A threonine on a helix of the target lay at the heart of the binding site, touched by side chains from each CDR of the starting nanobody. The target was a PD-(D/E)XK endonuclease-like domain-containing protein from a Methanomicrobiales archaeon, possibly just one domain of it.

Target sequence: MQRVKQEFCELPFVITFNGKRVTGKIDRLCERGDGTWMVIDYKSEGVVPEEYALVAETYAVSMGIYVEAARQILPGKTVEGWLYFTETGEFWNAGT

Starting nanobody: QVQLQESGGGLVQAGGSLRLSCAASRSLDDIFATNWYRQPPGMQRELVATINILGSTAYADSVKGRFTISRDRARNTVYLQMNSLKPEDTGVYYCNAKVLREEVVEPLDYWGQGTQVTVSS

Co-folded model of the target and the binder:
Amino acid sequence: MQRVKQEFCELPFVITFNGKRVTGKIDRLCERGDGTWMVIDYKSEGVVPEEYALVAETYAVSMGIYVEAARQILPGKTVEGWLYFTETGEFWNAGT
Amino acid sequence: QVQLQESGGGLVQAGGSLRLSCAASRSLDDIFATNWYRQPPGMQRELVATINILGSTAYADSVKGRFTISRDRARNTVYLQMNSLKPEDTGVYYCNAKVLREEVVEPLDYWGQGTQVTVSS
Repeated sequence: MQRVKQEFCELPFVITFNGKRVTGKIDRLCERGDGTWMVIDYKSEGVVPEEYALVAETYAVSMGIYVEAARQILPGKTVEGWLYFTETGEFWNAGT
Repeated sequence: QVQLQESGGGLVQAGGSLRLSCAASRSLDDIFATNWYRQPPGMQRELVATINILGSTAYADSVKGRFTISRDRARNTVYLQMNSLKPEDTGVYYCNAKVLREEVVEPLDYWGQGTQVTVSS
């Protein structure tokens, strides 16, 4: 398992998105050894690897909100959005 | 809570077309993504197409170029236009909605009852 330098779990946030006040909670926000921060959202549904890209699109809006929230918390840092599919134990980069 | 009602399924010959509809009981502005799944006979349900609240669309490779997902926000309805149908497209088609819960940005899944599509050779 890759070591992380710093992490936050169940991190609450409030931001403005599309002119609306939106609240939420980031499952995990981790700093990787290279200084990149990862927003990680856990998905427990059974998804085969061939479907990851398409399934990730069904979460693109909520991931975009989480990443924006993380960027406001971490100004000047590189932030990436990631899904973690708990049934297979695999990460999927959902973009920035 | 959201109710989803599919319609437009039926029997069609290969090469034909069908248009499925999914009517939502609340505004599409409250729905992060609306998805079409299908379950072929004896197989697991598979994701076919998605359209999100921003209007972005994506498709499974097996249907690209043949299927088009779209929406009518005035009628709170999402459509799946299915052209050049093949026997392999036979299955029960389900509408799924991922809904924003105002207090928490955590999508909740709602499912329709499904509509049968049968493509004869």

Nothing was measured at the bench; every structure and every effect was a computational prediction. Numbering ran sequentially along each chain, not by an antibody scheme. Each mutant was made from the template, the best binder up to that point.

## Mutant 1

The binder received methionine in place of Phe32, arginine in place of Ser56 and isoleucine in place of Val105. Phe32 (CDR1) had rested on target Val61 and Ser62, and Ser56 (CDR2) had no steady partner. Val105 (CDR3) had sat among target Phe13, Val22, Ser62, Ile65 and Tyr66, its backbone paired with target Thr23.

Where these substitutions were made, predicted affinity climbed, and the mutant became the template. Met32 kept the same partners, Arg56 formed a salt bridge with target Glu57, and Ile105 packed against target Thr23 and Gly24 while leaving Ser62. Charge pairing and a fuller pocket may both have helped, but their effects were not separated.

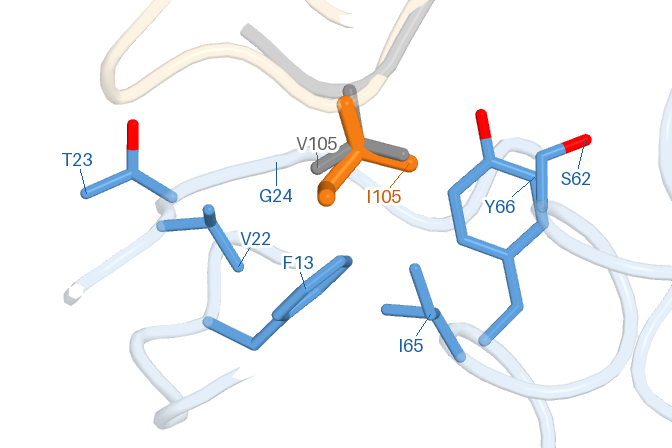
Isoleucine (orange) in place of Val105 (gray), with target residues including Phe13, Val22, Ile65 and Tyr66 in blue. The close-ups each come from a single predicted structure, whose polar contacts are dashed; a bond that most other predictions lack is treated as absent in the text.

## Mutant 2

This mutant had threonine in place of Asp29, a CDR1 residue without steady contacts, and tryptophan in place of Ile105, which had filled the hydrophobic pocket.

With both in place, the binder was predicted to underperform the template. Neither new residue held a steady contact, so the packing and backbone pairing at 105 were lost. The indole was probably too large for the pocket.

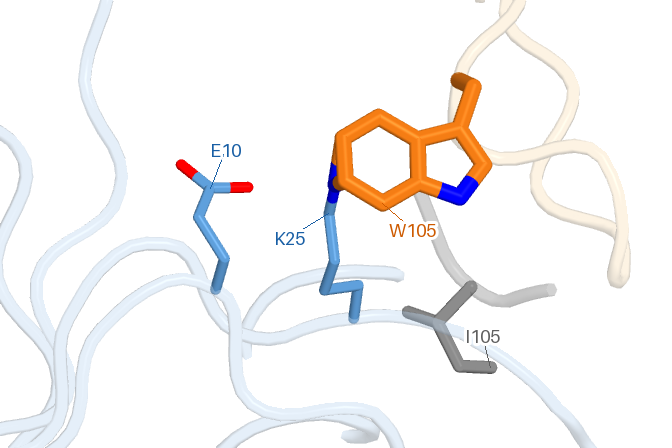
Tryptophan in place of Ile105, with target Glu10 and Lys25, the old binder laid onto the new pose.

## Mutant 3

Isoleucine went in place of the binder's Tyr59, a CDR2 residue that had grazed target Leu54.

The predicted affinity showed no real departure from the template, which was retained. Ile59 grazed the same leucine, suggesting a position too peripheral for the exchange to matter.

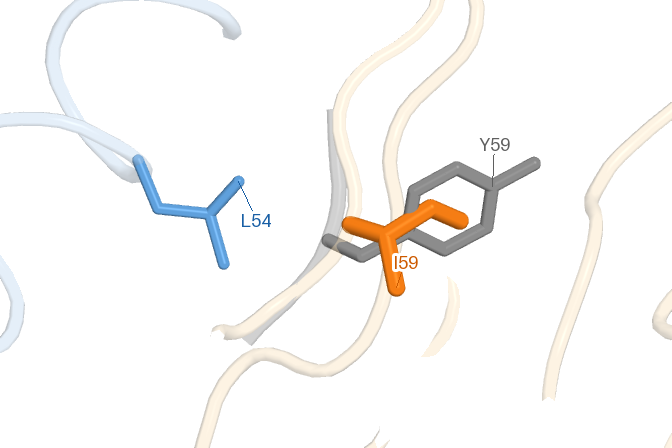
Isoleucine in place of binder Tyr59, with target Leu54.

## Mutant 4

In CDR3, asparagine went in place of Val104, which had only brushed target Thr23.

The substitution appeared to leave modelled affinity higher, and it was carried forward. Asn104 lightly touched target Thr23, Gly24 and Lys25. A polar amide may suit this strand better than valine, though such faint contacts explained little.

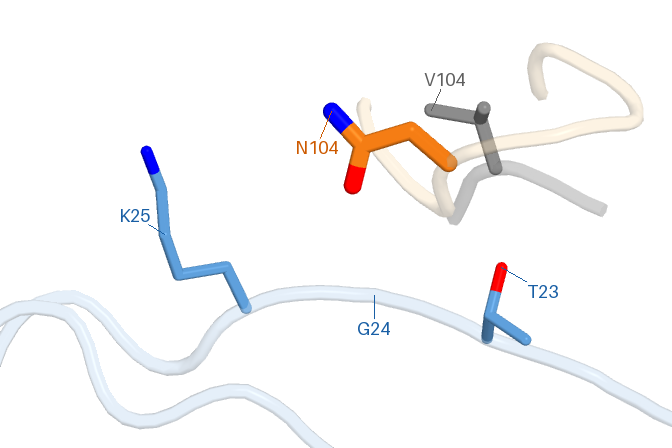
Asparagine in place of Val104, with target Thr23, Gly24 and Lys25.

## Mutant 5

Starting residues returned: phenylalanine in place of Met32, serine in place of Arg56 and valine in place of Ile105. The outgoing residues had engaged, respectively, the target's Val61 and Ser62, its Glu57, and its pocket.

Judged against the template, the reversion conferred diminished predicted binding. Phe32 and Val105 still packed, but Ser56 hardly reached target Glu57. The lost salt bridge was a plausible cause, although another appeared between binder Glu106 and target Lys43.

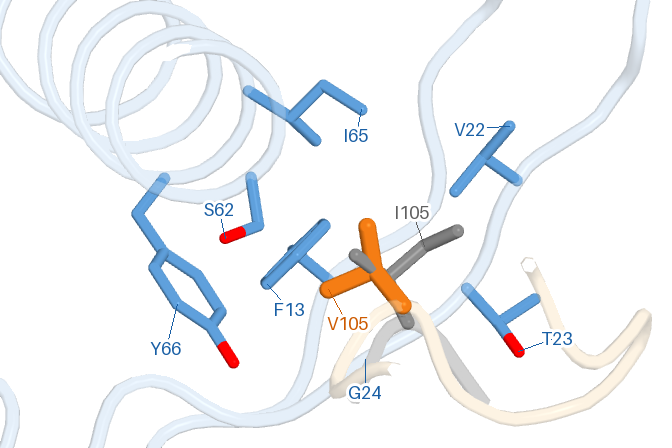
Valine in place of Ile105, with target Phe13, Val22, Ile65 and Tyr66.

## Mutant 6

The substitutions were glutamate in place of Thr50, methionine in place of Asn52 and serine in place of Asn104. In CDR2, Thr50 had pressed on target Thr58, the central threonine, and Asn52 on target Val61. Asn104 had skimmed the target strand.

Where these were made, predicted affinity fell sharply. No reliable pose emerged, so new contacts could not be read. One possibility was that a charged glutamate could not be buried against target Thr58.

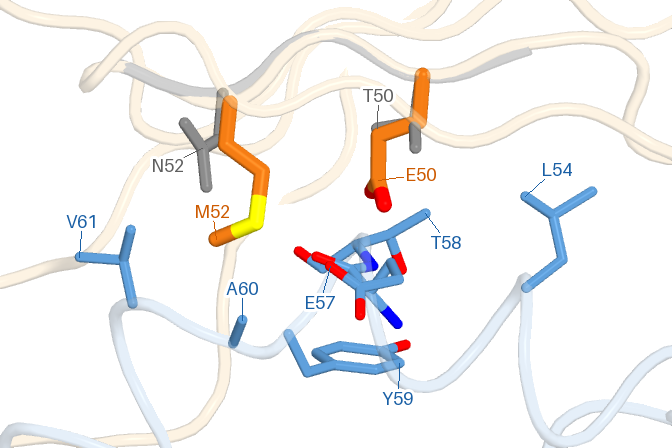
Methionine in place of Asn52 and glutamate in place of Thr50, laid onto the earlier pose beside target Glu57, Thr58 and Val61.

## Mutant 7

Histidine went in place of Thr50 and isoleucine in place of Lys98. Both old residues had touched target Thr58, and Lys98 (CDR3) had also packed against and hydrogen-bonded to target Tyr59.

With the pair in place, the binder greatly underperformed the template in prediction, and its position on the target was uncertain. Crowding by the histidine ring or loss of the lysine's hydrogen bond could have been responsible.

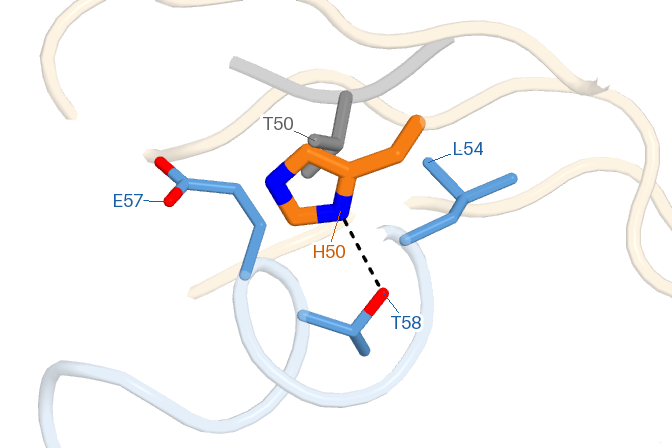
Histidine in place of Thr50, with target Leu54, Glu57 and Thr58.

## Mutant 8

CDR3 received methionine in place of Ile105, the pocket residue, and alanine in place of Pro107, which had lain on target Tyr59 and Ser62.

Computed affinity registered about level with the template, and neither substitution was kept. Met105 packed against target Val22 and Ile65 without the backbone pairing to Thr23, and Ala107 still met target Tyr59. New packing by binder Met32 and Leu100 may have offset the losses.

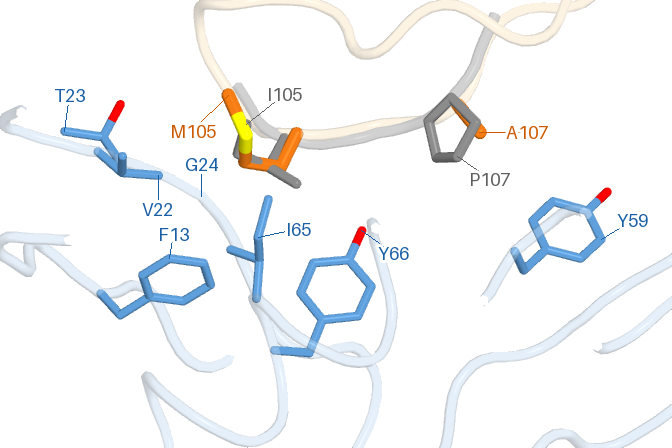
Methionine in place of Ile105 and alanine in place of Pro107, with target Val22, Tyr59, Ile65 and Tyr66.

## Mutant 9

This mutant combined tyrosine in place of Thr50, arginine in place of Glu103 and methionine in place of Ile105. Thr50 had met target Thr58, the backbone of Glu103 (CDR3) had hydrogen-bonded to target Thr23, and Ile105 had occupied the pocket.

The set left expected affinity far lower, with no trustworthy pose. Because Met105 had been tolerated in mutant 8, suspicion fell on the bulk at 50 or the charge reversal at 103.

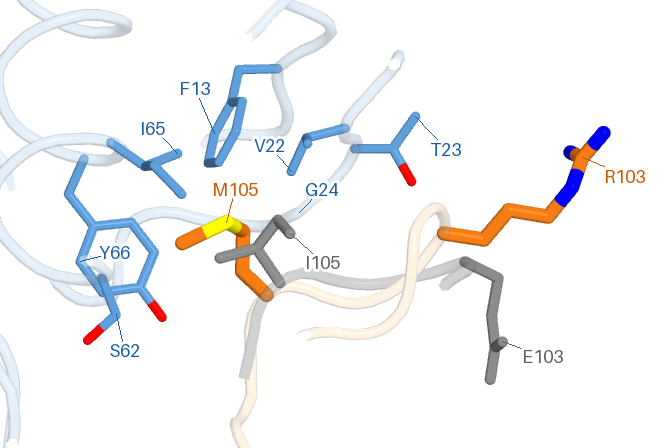
Methionine in place of Ile105 and arginine in place of Glu103, with target Phe13, Val22, Thr23 and Tyr66.

## Mutant 10

Threonine went in place of Asn104, which had lightly touched target Thr23, Gly24 and Lys25.

Judged against the template, this conferred weaker predicted binding. Thr104 brushed only target Thr23, perhaps because its short, branched side chain lacked the amide's polar reach.

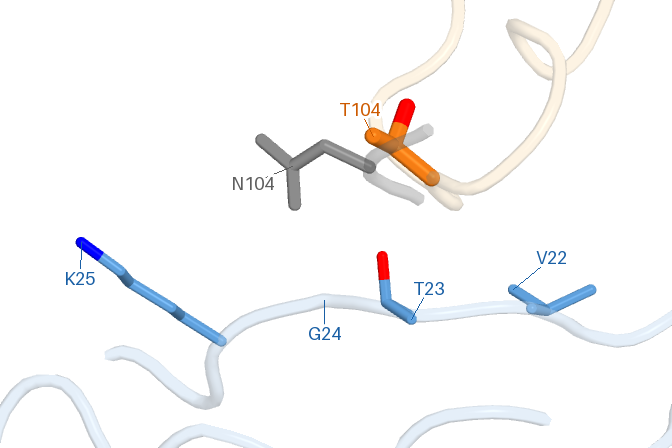
Threonine in place of Asn104, with target Val22 through Lys25.

## Mutant 11

The binder took tyrosine in place of Met32, glutamate in place of Asn35 and glycine in place of Asn104. Met32 had covered target Val61 and Ser62, Asn35 (CDR1) had abutted target Thr58, and Asn104 had skimmed the strand.

Where these were made, modelled affinity dropped steeply, and no dependable complex was found. A buried charge at 35, a bulky ring at 32 or a looser CDR3 could each have contributed.

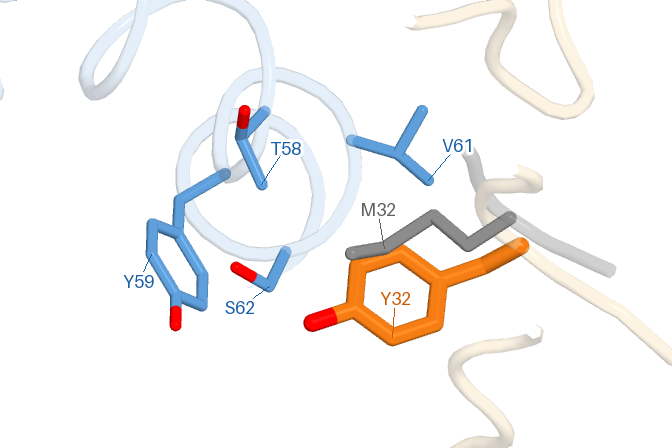
Tyrosine in place of Met32, with target Thr58, Tyr59, Val61 and Ser62.

## Mutant 12

Threonine in place of Asn104 was paired with valine in place of Pro107. The asparagine had grazed the target strand, and the proline had rested on target Tyr59 and Ser62.

With both in place, the binder was predicted to outperform the template, and replaced it. Thr104 brushed target Val22 and Thr23, while Val107 and Met32 packed against target Tyr59. Binder Glu103 gained a salt bridge to target Arg21 and backbone pairing with target Thr23. Only Val107 distinguished this from mutant 10, so replacing the rigid proline may have let CDR3 settle better along the strand.

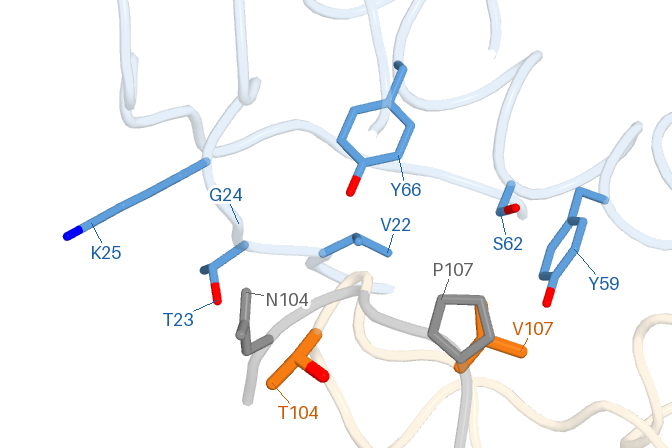
Valine in place of Pro107 and threonine in place of Asn104, with target Val22, Thr23, Tyr59 and Ser62.

## Mutant 13

Leucine went in place of Val107, which had leaned on target Tyr59.

The affinity prediction showed essentially no departure from the template, so valine stayed. Leu107 also reached target Ser62, binder Asp30 paired with target Lys20, and Met32 traded target Tyr59 and Ser62 for Phe17. Gains and losses apparently balanced.

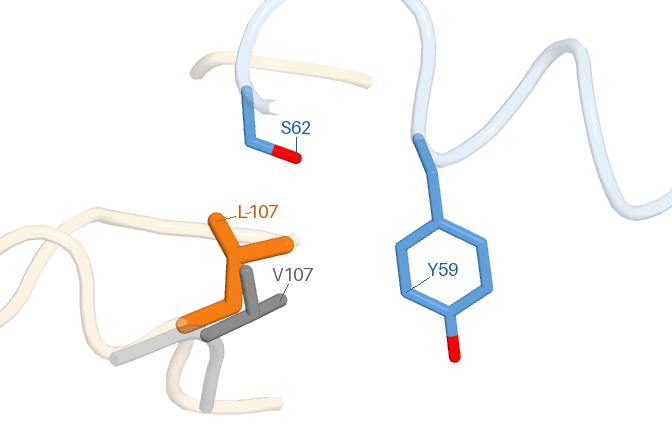
Leucine in place of Val107, with target Tyr59 and Ser62.

## Mutant 14

Threonine went in place of Asn52, and valine in place of both Thr104 and Ile105. Asn52 had contacted target Val61, Thr104 had brushed the strand, and Ile105 had filled the pocket.

Together they appeared to leave predicted affinity lower. Thr52 merely grazed target Glu57, Val104 brushed target Thr23, and Val105 lacked the packing on target Val22, Gly24 and Ser62. The Glu103 salt bridge also disappeared. A generally looser fit was the likely cause.

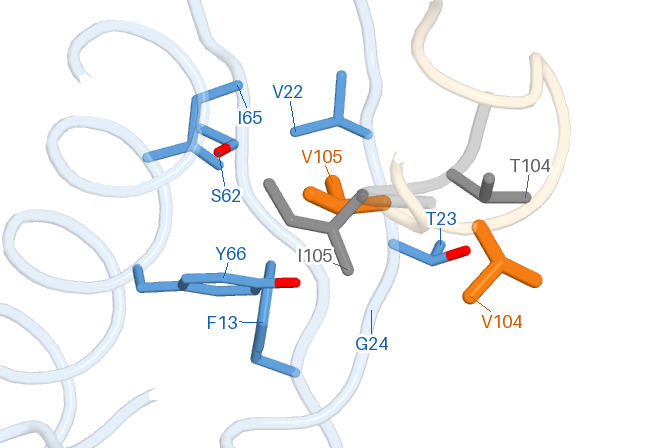
Valine in place of both Ile105 and Thr104, with target Phe13, Val22, Thr23 and Tyr66.

## Mutant 15

Valine in place of Thr104 was made alone; the threonine had lightly met target Val22 and Thr23.

Judged against the template, it conferred diminished computed binding. Val104 brushed only target Thr23, binder Glu103 lost target Arg21, and binder Asn52 and Ile53 left target Val61. With mutants 4 and 10, this suggested that polarity at 104 helped seat the binder.

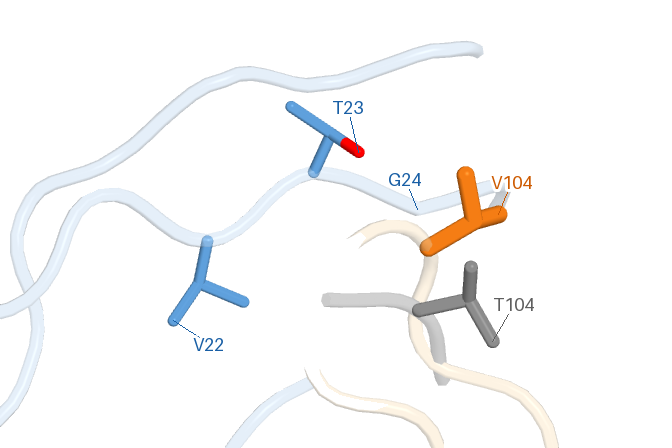
Valine in place of Thr104, with target Val22, Thr23 and Gly24.

## Mutant 16

Phenylalanine in place of Met32 and glycine in place of Glu103 accompanied valine in place of Thr104. Met32 had covered target Tyr59, Val61 and Ser62, Glu103 had held target Arg21 and Thr23, and Thr104 had grazed the strand.

Where all three were made, predicted affinity plunged. Gly103 kept the backbone hydrogen bonds but had no salt bridge, Phe32 packed against target Val61 and Ile65, and Val104 brushed target Thr23. The decline exceeded that of mutant 15, implicating the flexible, uncharged glycine, the stiff ring, or both.

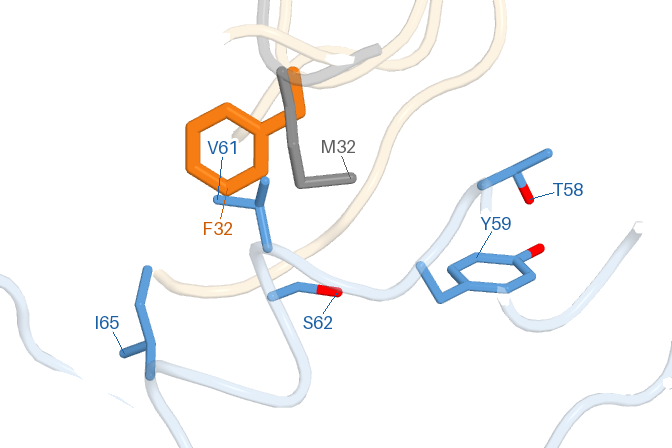
Phenylalanine in place of Met32, with target Tyr59, Val61, Ser62 and Ile65.

## Mutant 17

The substitutions were valine in place of Met32, glutamine in place of Asn35 and tyrosine in place of Ile105. Met32 had lain on the target helix around Val61, Asn35 against target Thr58, and Ile105 in the pocket.

With these in place, the binder was predicted to fall far short of the template and could not be placed with confidence. Tyrosine may have overfilled the pocket, as tryptophan seemed to, though the CDR1 changes could also have mattered.

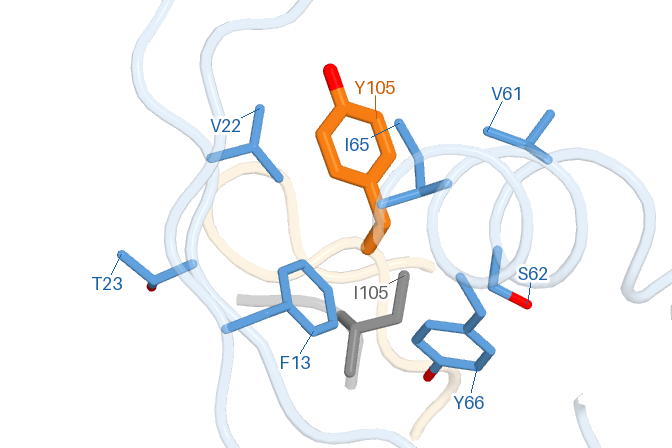
Tyrosine in place of Ile105, with target Phe13, Val22, Ile65 and Tyr66.

## Mutant 18

Tyrosine went in place of Asn35, which had sat against target Thr58.

Predicted affinity showed a large decline from the template, and no credible pose remained. This substitution alone sufficed, probably because there was no room for a ring between the nanobody and the helix.

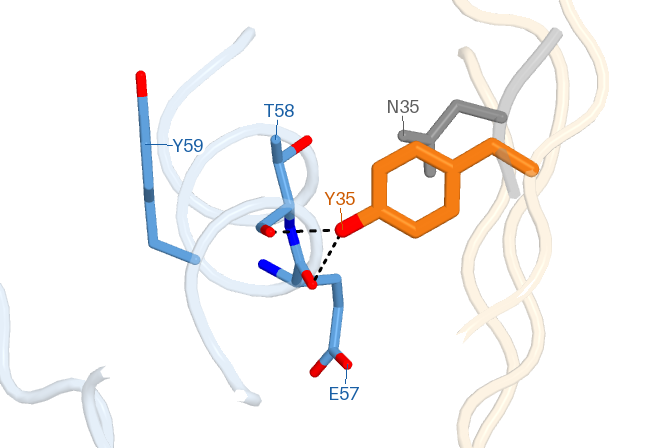
Tyrosine in place of Asn35, with target Glu57, Thr58 and Tyr59.

## The resulting design

Mutant 12 was the best overall, with a confidently modelled interface and far better predicted binding than the start. It carried Met32, Arg56, Thr104, Ile105 and Val107.

Final sequence: QVQLQESGGGLVQAGGSLRLSCAASRSLDDIMATNWYRQPPGMQRELVATINILGRTAYADSVKGRFTISRDRARNTVYLQMNSLKPEDTGVYYCNAKVLREETIEVLDYWGQGTQVTVSS

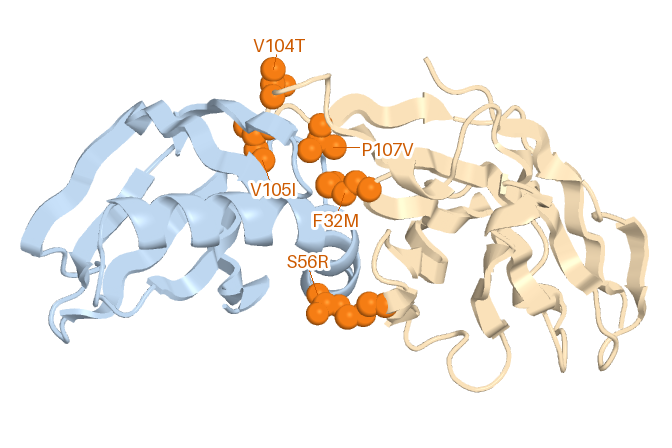
The whole final complex, with the target pale blue, the binder pale orange and side chains that differ from the start as orange spheres.

## What the target wanted

The predictions favored a close fit around target Thr58, made by the binder's compact Ala33, Asn35 and Thr50, flanked by Leu47 and by Lys98, which hydrogen-bonded to target Tyr59. Every mutant with a larger residue at 35 or 50 fared far worse, although only Tyr35 was tested alone.

In CDR3, they favored an aliphatic residue such as isoleucine at 105, for the pocket lined by target Phe13, Val22, Ile65 and Tyr66, with the loop's backbone paired to target Thr23. Valine or leucine suited 107. At 104, asparagine beat threonine and both beat valine, but asparagine was never combined with Val107.

Met32 on the target helix, Arg56 opposite target Glu57 and Glu103 opposite target Arg21 were also favored, on evidence from combined substitutions only. The predictions argued against aromatic rings at 105, valine at 104, loss of those charge pairs and, most of all, added bulk facing target Thr58.